# Fitting a two-helix minibinder to ribosome-binding factor A

A surface that mixes exposed hydrocarbon with polar side chains and bare backbone poses a chemical problem: a binder has to cover the greasy patches while replacing the hydrogen bonds that nearby groups made with water. This site on ribosome-binding factor A from Burkholderiales offered such a mixture, spread over strands, helices and a loop. The binder was a chain of 63 residues with two helices.

Target sequence: MAKKPATDRTVRISEQIKKDVSILIQREMRDPRIGLVTIQEVQLTPDYAHAKLFFTVLGADAPTTEKVLNESAGFLRNHLFKMLRIHTVPSLHFVFDSSLEKAIELSSLIDQANSTPPVQD

Starting binder: NKIEKLYDKVEKIFFKIGEETLEQYIEINGEEDADEKYQQVMREVKKEARRFMRKILRAERNQ

Here is the predicted structure of the unmutated complex.
Amino acid sequence: MAKKPATDRTVRISEQIKKDVSILIQREMRDPRIGLVTIQEVQLTPDYAHAKLFFTVLGADAPTTEKVLNESAGFLRNHLFKMLRIHTVPSLHFVFDSSLEKAIELSSLIDQANSTPPVQD
Amino acid sequence: NKIEKLYDKVEKIFFKIGEETLEQYIEINGEEDADEKYQQVMREVKKEARRFMRKILRAERNQ
């Protein structure tokens, strides 16, 4: 019989990381190359060692924002330790979520703007 | 009009991103400056939508 308590805890911790990293980016990062960053999803490994944070950005170059966020990952992780009050804070890896933009771009190139707007998202 | 239809689709995607950006801001900072933040977010949404449209139109020109 399968048990699911780790899944519940993983979701709870992932949502807390999402919230706390969002706060840290807004309040602690002063790099002008970063635009309006929104954390969309946090994927946490089962051992809580690694977190992948998918983000979107407005008002700045996405590859540049991704680079700056990842260069700041250690700084952000240290602040997370203070906020989460846990002994093990995952390493942070930021990934730009370009999936919606790429889907529109590909659809446009193939269908020449014939398309119905994407139903999801 | 095909181009306007494509622009509307592109703008809707960026509006969804902008909406999430604003929601996250309000959750963190409250509603006190929400109108000003909304205006900032919407300006950036429209700018990004136009930038993305230019990218698409350049790609189609090369076909």

All structures and effects on binding described here were computed, so they are plausible estimates rather than measurements. Each variant was built on the working design, the best one up to that point, and compared with it. Changes were made only in the binder and always in groups, so explanations involving a single residue are inferences.

## Variant 1: E44K and K55A

On the binder's second helix, E44 rested against target L36, and K55 grazed target E105. The variant was inferior by the score. No reliable placement on the target emerged, leaving no contacts to explain the result.

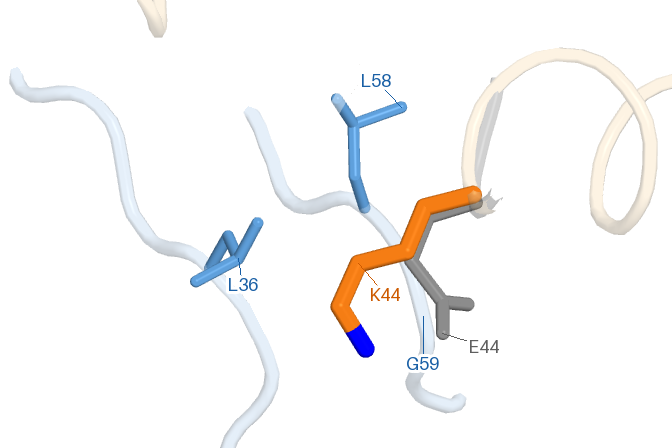
E44K near target L36, L58 and G59, with the old side chain gray, the new one orange and the target's residues blue. Only one of the repeated predictions is pictured each time, with dashes for its possible hydrogen bonds; only those that persist from model to model count as bonds in the text.

## Variant 2: I17L, E48S and A59L

I17 on the first helix and E48 on the second both touched target L58, and E48 also hydrogen-bonded to the backbone of target G59. A59 had no lasting partner.

This combination was superior by the score and became the working design. L17 reached target T56 as well as L58, S48 kept the backbone bond, and L59 remained unengaged. Binder T21, E44 and K47 gained contacts with target L36, L58 and G59, respectively. Leucine's different branching and serine's small size may have let the helices settle against the strands and loop.

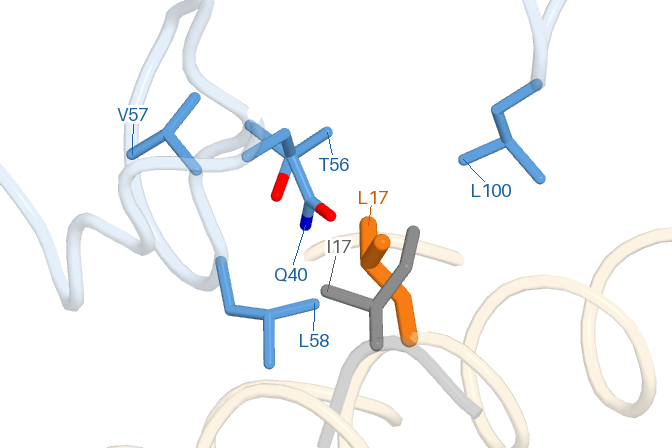
I17L beside target T56, L58 and L100.

## Variant 3: F14M and L17F

F14 brushed target L58 and I104, while L17 lay on target T56 and L58. Changing both gave a design inferior by the score. M14 made only faint contacts, and F17 exchanged target T56 for L100. A rigid ring perhaps fitted the strand surface less well than leucine.

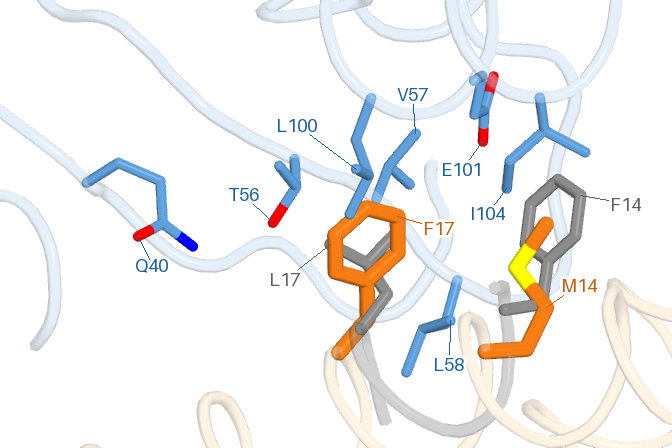
L17F and F14M among target T56, L58, L100 and I104.

## Variant 4: V10Y, Q24D and K47N

V10 touched target I104, and K47 touched target G59. Q24 lay against target T38 and hydrogen-bonded to the I39 backbone. By the score, the variant was inferior. Y10 kept its partner, but N47 lost contact and D24 only skimmed target Q26. Aspartate is shorter than glutamine and lacks its amide donor, which probably cost the backbone bond.

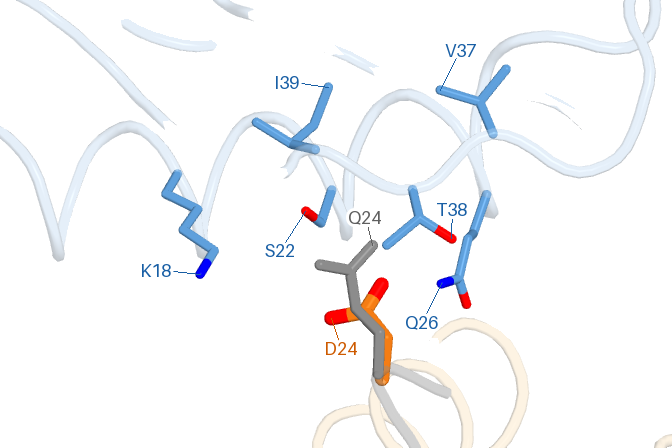
Q24D with target S22, Q26, T38 and I39.

## Variant 5: E20D, E44P and R51I

E20 hydrogen-bonded to target Q40, E44 covered target L36, L58 and G59, and R51 leaned on target A60. The result was far inferior by the score. D20 and I51 both lost their partners, presumably for lack of reach. P44 still touched both leucines and made a backbone bond to target G59, although proline may have strained the helix.

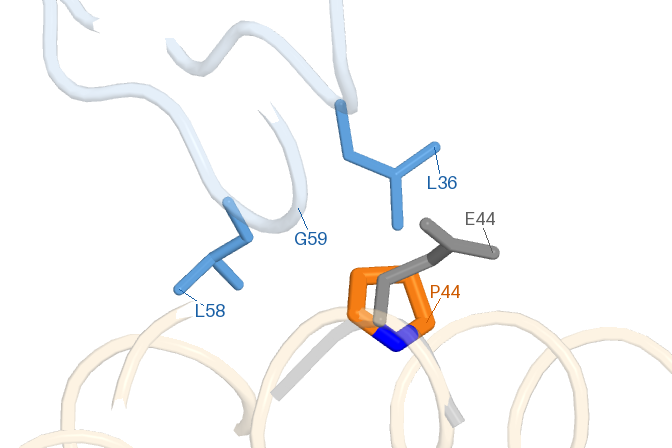
E44P beside target L36, L58 and G59.

## Variant 6: I28V and R51E

I28 sat against S22 and I23 on a target helix, and R51 met target A60. This pair proved inferior by the score. V28 kept I23 and formed a backbone bond to target R27, but gave up S22. E51 had no stable contact, and binder V45 left target L58. Reduced packing was a plausible cause, as was placing an acid near target D61.

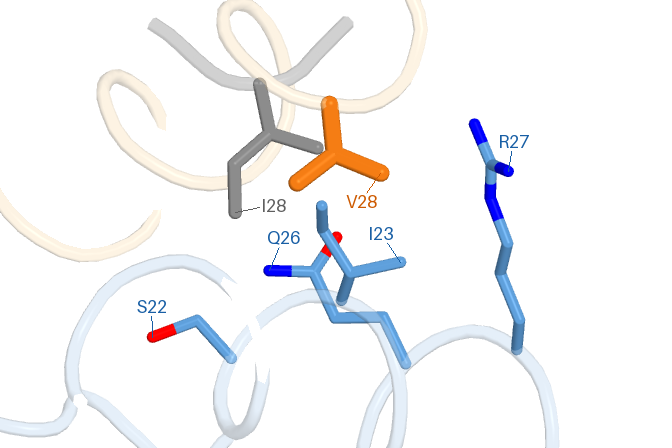
I28V facing target S22, I23 and R27.

## Variant 7: K47Y and S48L

K47 lay against target G59, whose backbone hydrogen-bonded to S48. The score rated their replacement far inferior, and the binder's position became uncertain. Leucine cannot make serine's side-chain hydrogen bond, and two bulky groups may have crowded the loop.

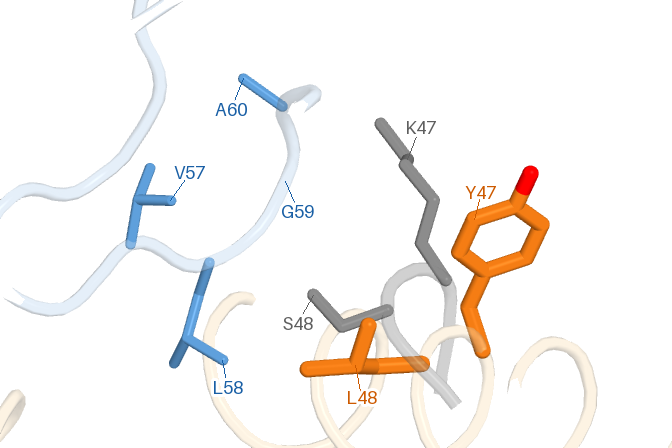
S48L and K47Y near target L58, G59 and A60.

## Variant 8: I28Q and N29R

I28 covered target S22 and I23, while N29 hydrogen-bonded to target Q26. The variant was far inferior by the score, with no dependable model of the complex. Glutamine may have been too polar for the I23 patch, or arginine may have been repelled by target R27.

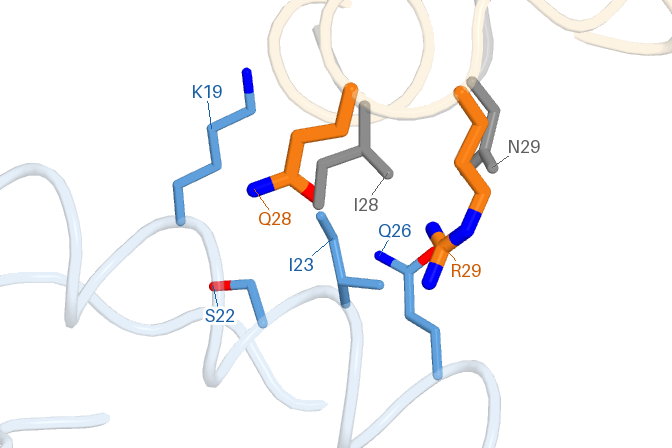
I28Q and N29R overlaid on the working design's pose, with target S22, I23 and Q26.

## Variant 9: K9I, E44L and F52A

K9 formed a salt bridge with target D111, F52 rested on target E101 and I104, and E44 spanned target L36, L58 and G59. Together, the changes were inferior by the score. L44 preserved its contacts, whereas I9 merely grazed target S107 and A52 held none. Losing both a charge pair and an aromatic contact along the target's last helix was the likeliest explanation.

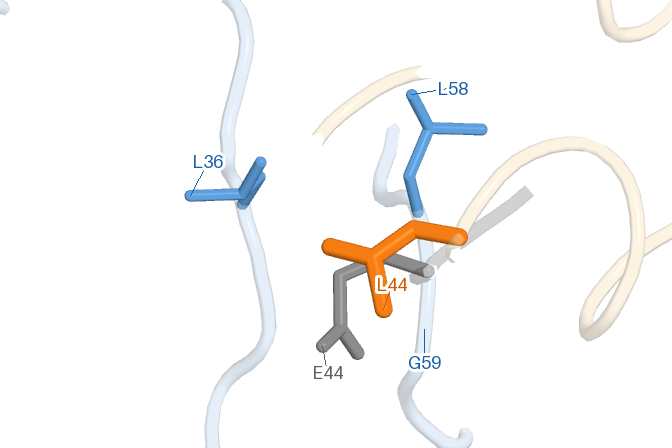
E44L with target L36, L58 and G59.

## Variant 10: E20Y, Y25F and R51K

E20 bonded to target Q40, Y25 lightly touched target Q26, and R51 contacted target A60. By the score, this design was far inferior. It could not be placed with confidence, so the cause stayed unclear, though tyrosine might have been too bulky at position 20.

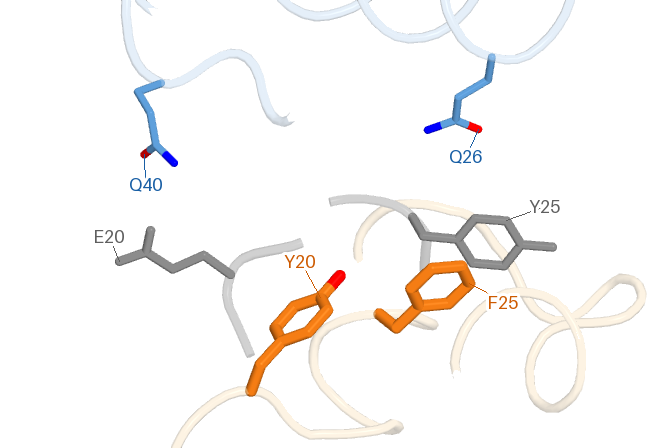
E20Y and Y25F overlaid on the working design's pose, with target Q26 and Q40.

## Variant 11: E20Q and T21H

These neighbors faced the target's strands, where E20 hydrogen-bonded to Q40, and T21 touched L36 and bonded to T38.

The variant was superior by the score, and both changes were carried forward. Those contacts survived, H21 added a hydrogen bond to the backbone of target V37, and binder L6 touched target S108. Histidine's two ring nitrogens can donate and accept hydrogen bonds, which probably suited this exposed stretch of strand.

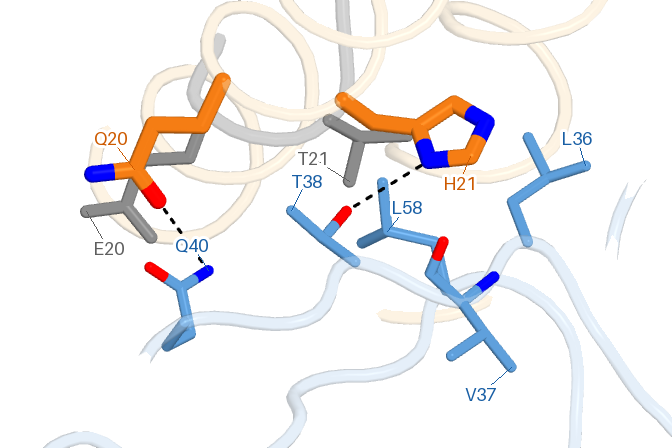
T21H and E20Q beside target L36, V37, T38 and Q40.

## Variant 12: Y25H, K37L and R51G

Y25 and K37 had only glancing contacts with target Q26 and L36, respectively, while R51 lay on target A60. The outcome was inferior by the score. H25 stayed marginal, and L37 and G51 had no partners, although binder V10 and E60 gained contacts with target I104 and S108. Glycine may have hurt both by removing the loop contact and by loosening the helix.

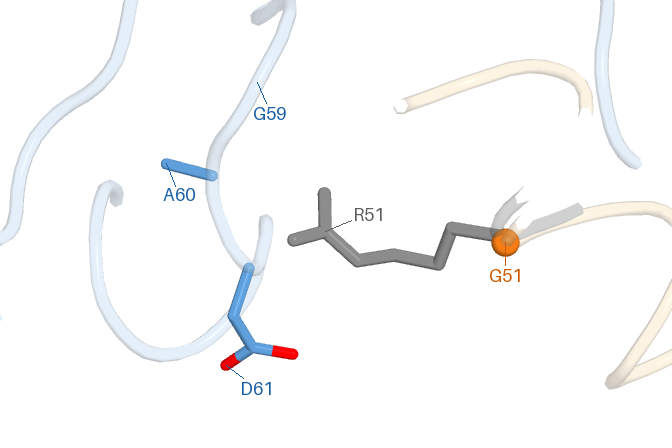
R51G near target G59, A60 and D61.

## Variant 13: F14L and N29H

F14 pressed on target L58, and N29 by now hydrogen-bonded to both target Q26 and R27. The score marked this variant as inferior. L14 retained L58 and binder V10 gained target I104, but H29 bonded only to Q26. Asparagine's compact amide may have been better shaped to bridge the two residues.

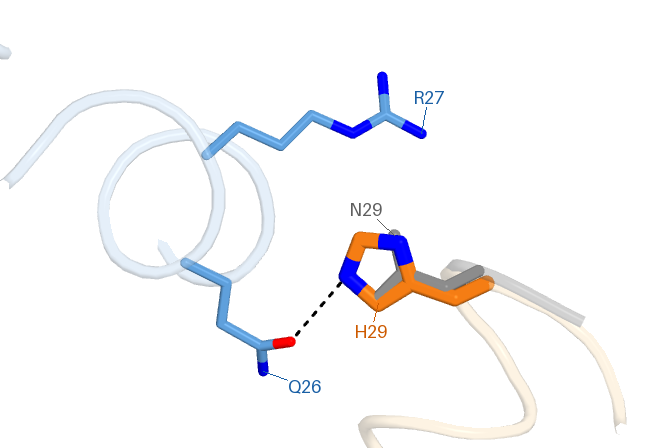
N29H facing target Q26 and R27.

## Variant 14: E44Y and E60Q

E44 touched target L36, L58 and G59, while E60 lay against target Q112 and hydrogen-bonded to it. The variant was about level by the score, so the working design stood. Y44 kept the same partners, Q60 touched Q112 without the bond, and binder L59 gained target E105. Neither acid seemed essential.

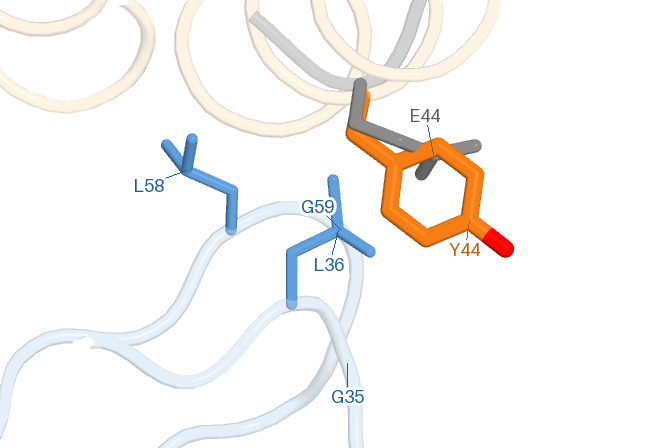
E44Y among target G35, L36, L58 and G59.

## Variant 15: H21I and Q40F

H21 rested on target L36 and bonded to target T38 and the V37 backbone. The binder's own Q40 just reached target L36. This pair was far inferior by the score and yielded no trustworthy binding arrangement. Isoleucine's side chain cannot hydrogen-bond, so it may have left the strand's polar groups unsatisfied, though the added ring at position 40 could also have contributed.

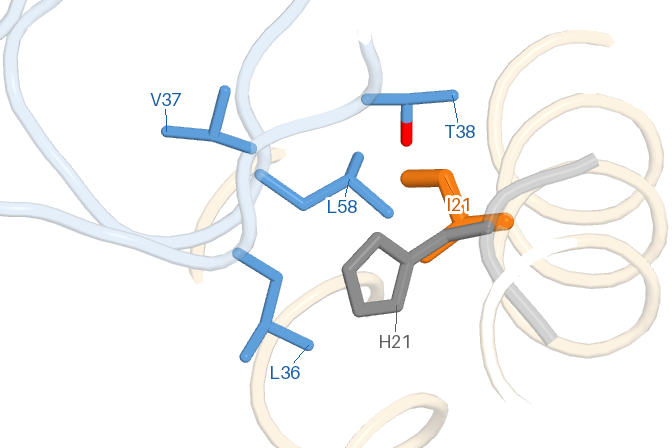
H21I overlaid on the working design's pose, with target L36, V37 and T38.

## Variant 16: E44A and E60L

E44 still covered target L36, L58 and G59, and E60 still bonded to target Q112. Superior by the score, this variant became the working design.

A44 kept both leucine contacts. L60 lay against target L109 and Q112, bonding to the latter through its own backbone. Binder K9 gained a hydrogen bond to target S107, and H21 and R51 settled against target V37 and D61, while L6 left target S108. Alanine and leucine both favor helices, and they probably matched the target's leucines better than charged glutamates did.

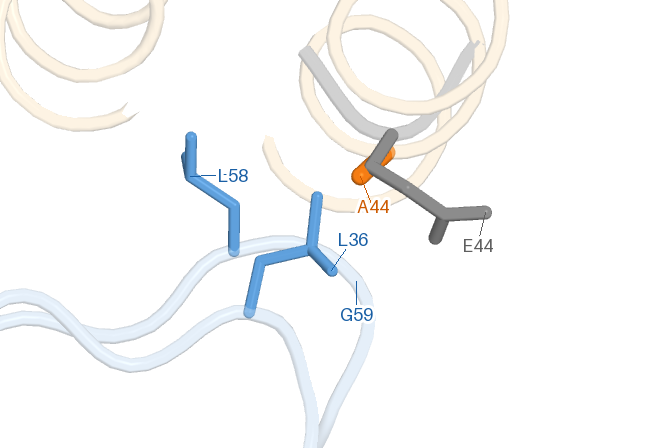
E44A beside target L36, L58 and G59.

## Variant 17: F14N, Y25S and I28F

F14 contacted target L58, Y25 skimmed target Q26, and I28 covered target S22 and I23. The design was inferior by the score. N14 kept L58, S25 hydrogen-bonded to Q26, F28 added target K19, and binder S48 gained L58. However, binder K9 lost its salt bridge to target D111, and L17 and H21 no longer packed against target L100 and V37. The local gains may have shifted the first helix at the expense of contacts along its length.

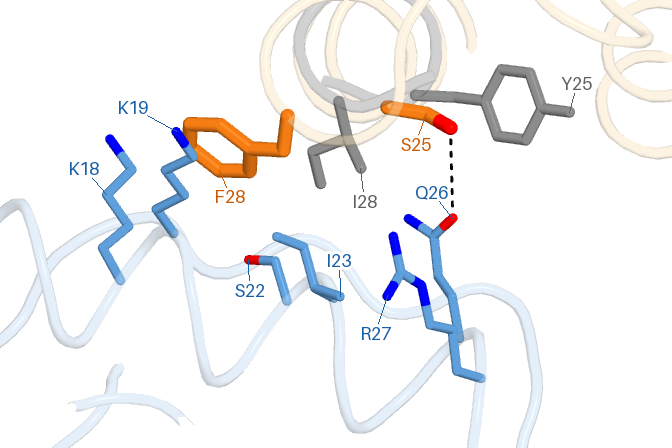
I28F and Y25S near target K19, S22, I23 and Q26.

## What this target wanted from a binder

The best design was variant 16, carrying I17L, E20Q, T21H, E44A, E48S, A59L and E60L. It was far superior to the start by the score, and its interface was predicted with confidence.

Final binder: NKIEKLYDKVEKIFFKLGEQHLEQYIEINGEEDADEKYQQVMRAVKKSARRFMRKILRLLRNQ

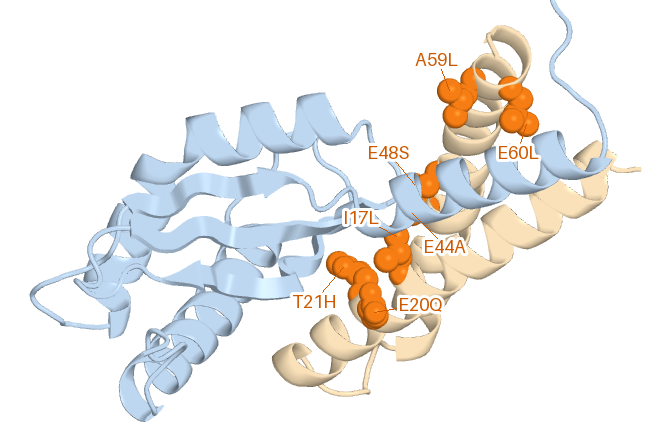
The whole final complex, with the target pale blue, the binder pale orange and side chains that differ from the start as orange spheres.

The predictions favored a nonpolar center, with binder I13, F14, L17, A44, V45 and F52 covering target L36, L58, L100 and I104. Aliphatic side chains extended it, with I28 on target I23, and L59 and L60 on target L109. Position 44 appeared tolerant of size, since alanine and tyrosine both occurred in designs that held up.

Around that center, they favored polar groups of suitable reach. Binder Q20, H21 and Q24 bonded to the target's strands, N29 bridged target Q26 and R27, and the small S48 met the target G59 backbone. The basic K9, R51 and K55 paired with target D111, D61 and E105.

The predictions disfavored variants that removed hydrogen-bonding groups at binder positions 21 or 48, shortened Q20 or Q24 to an acid, put rings at 17 or 20, or introduced proline or glycine into the second helix. Every variant replacing F14, I28, N29 or R51 also fell behind, although none of these changes was tested alone.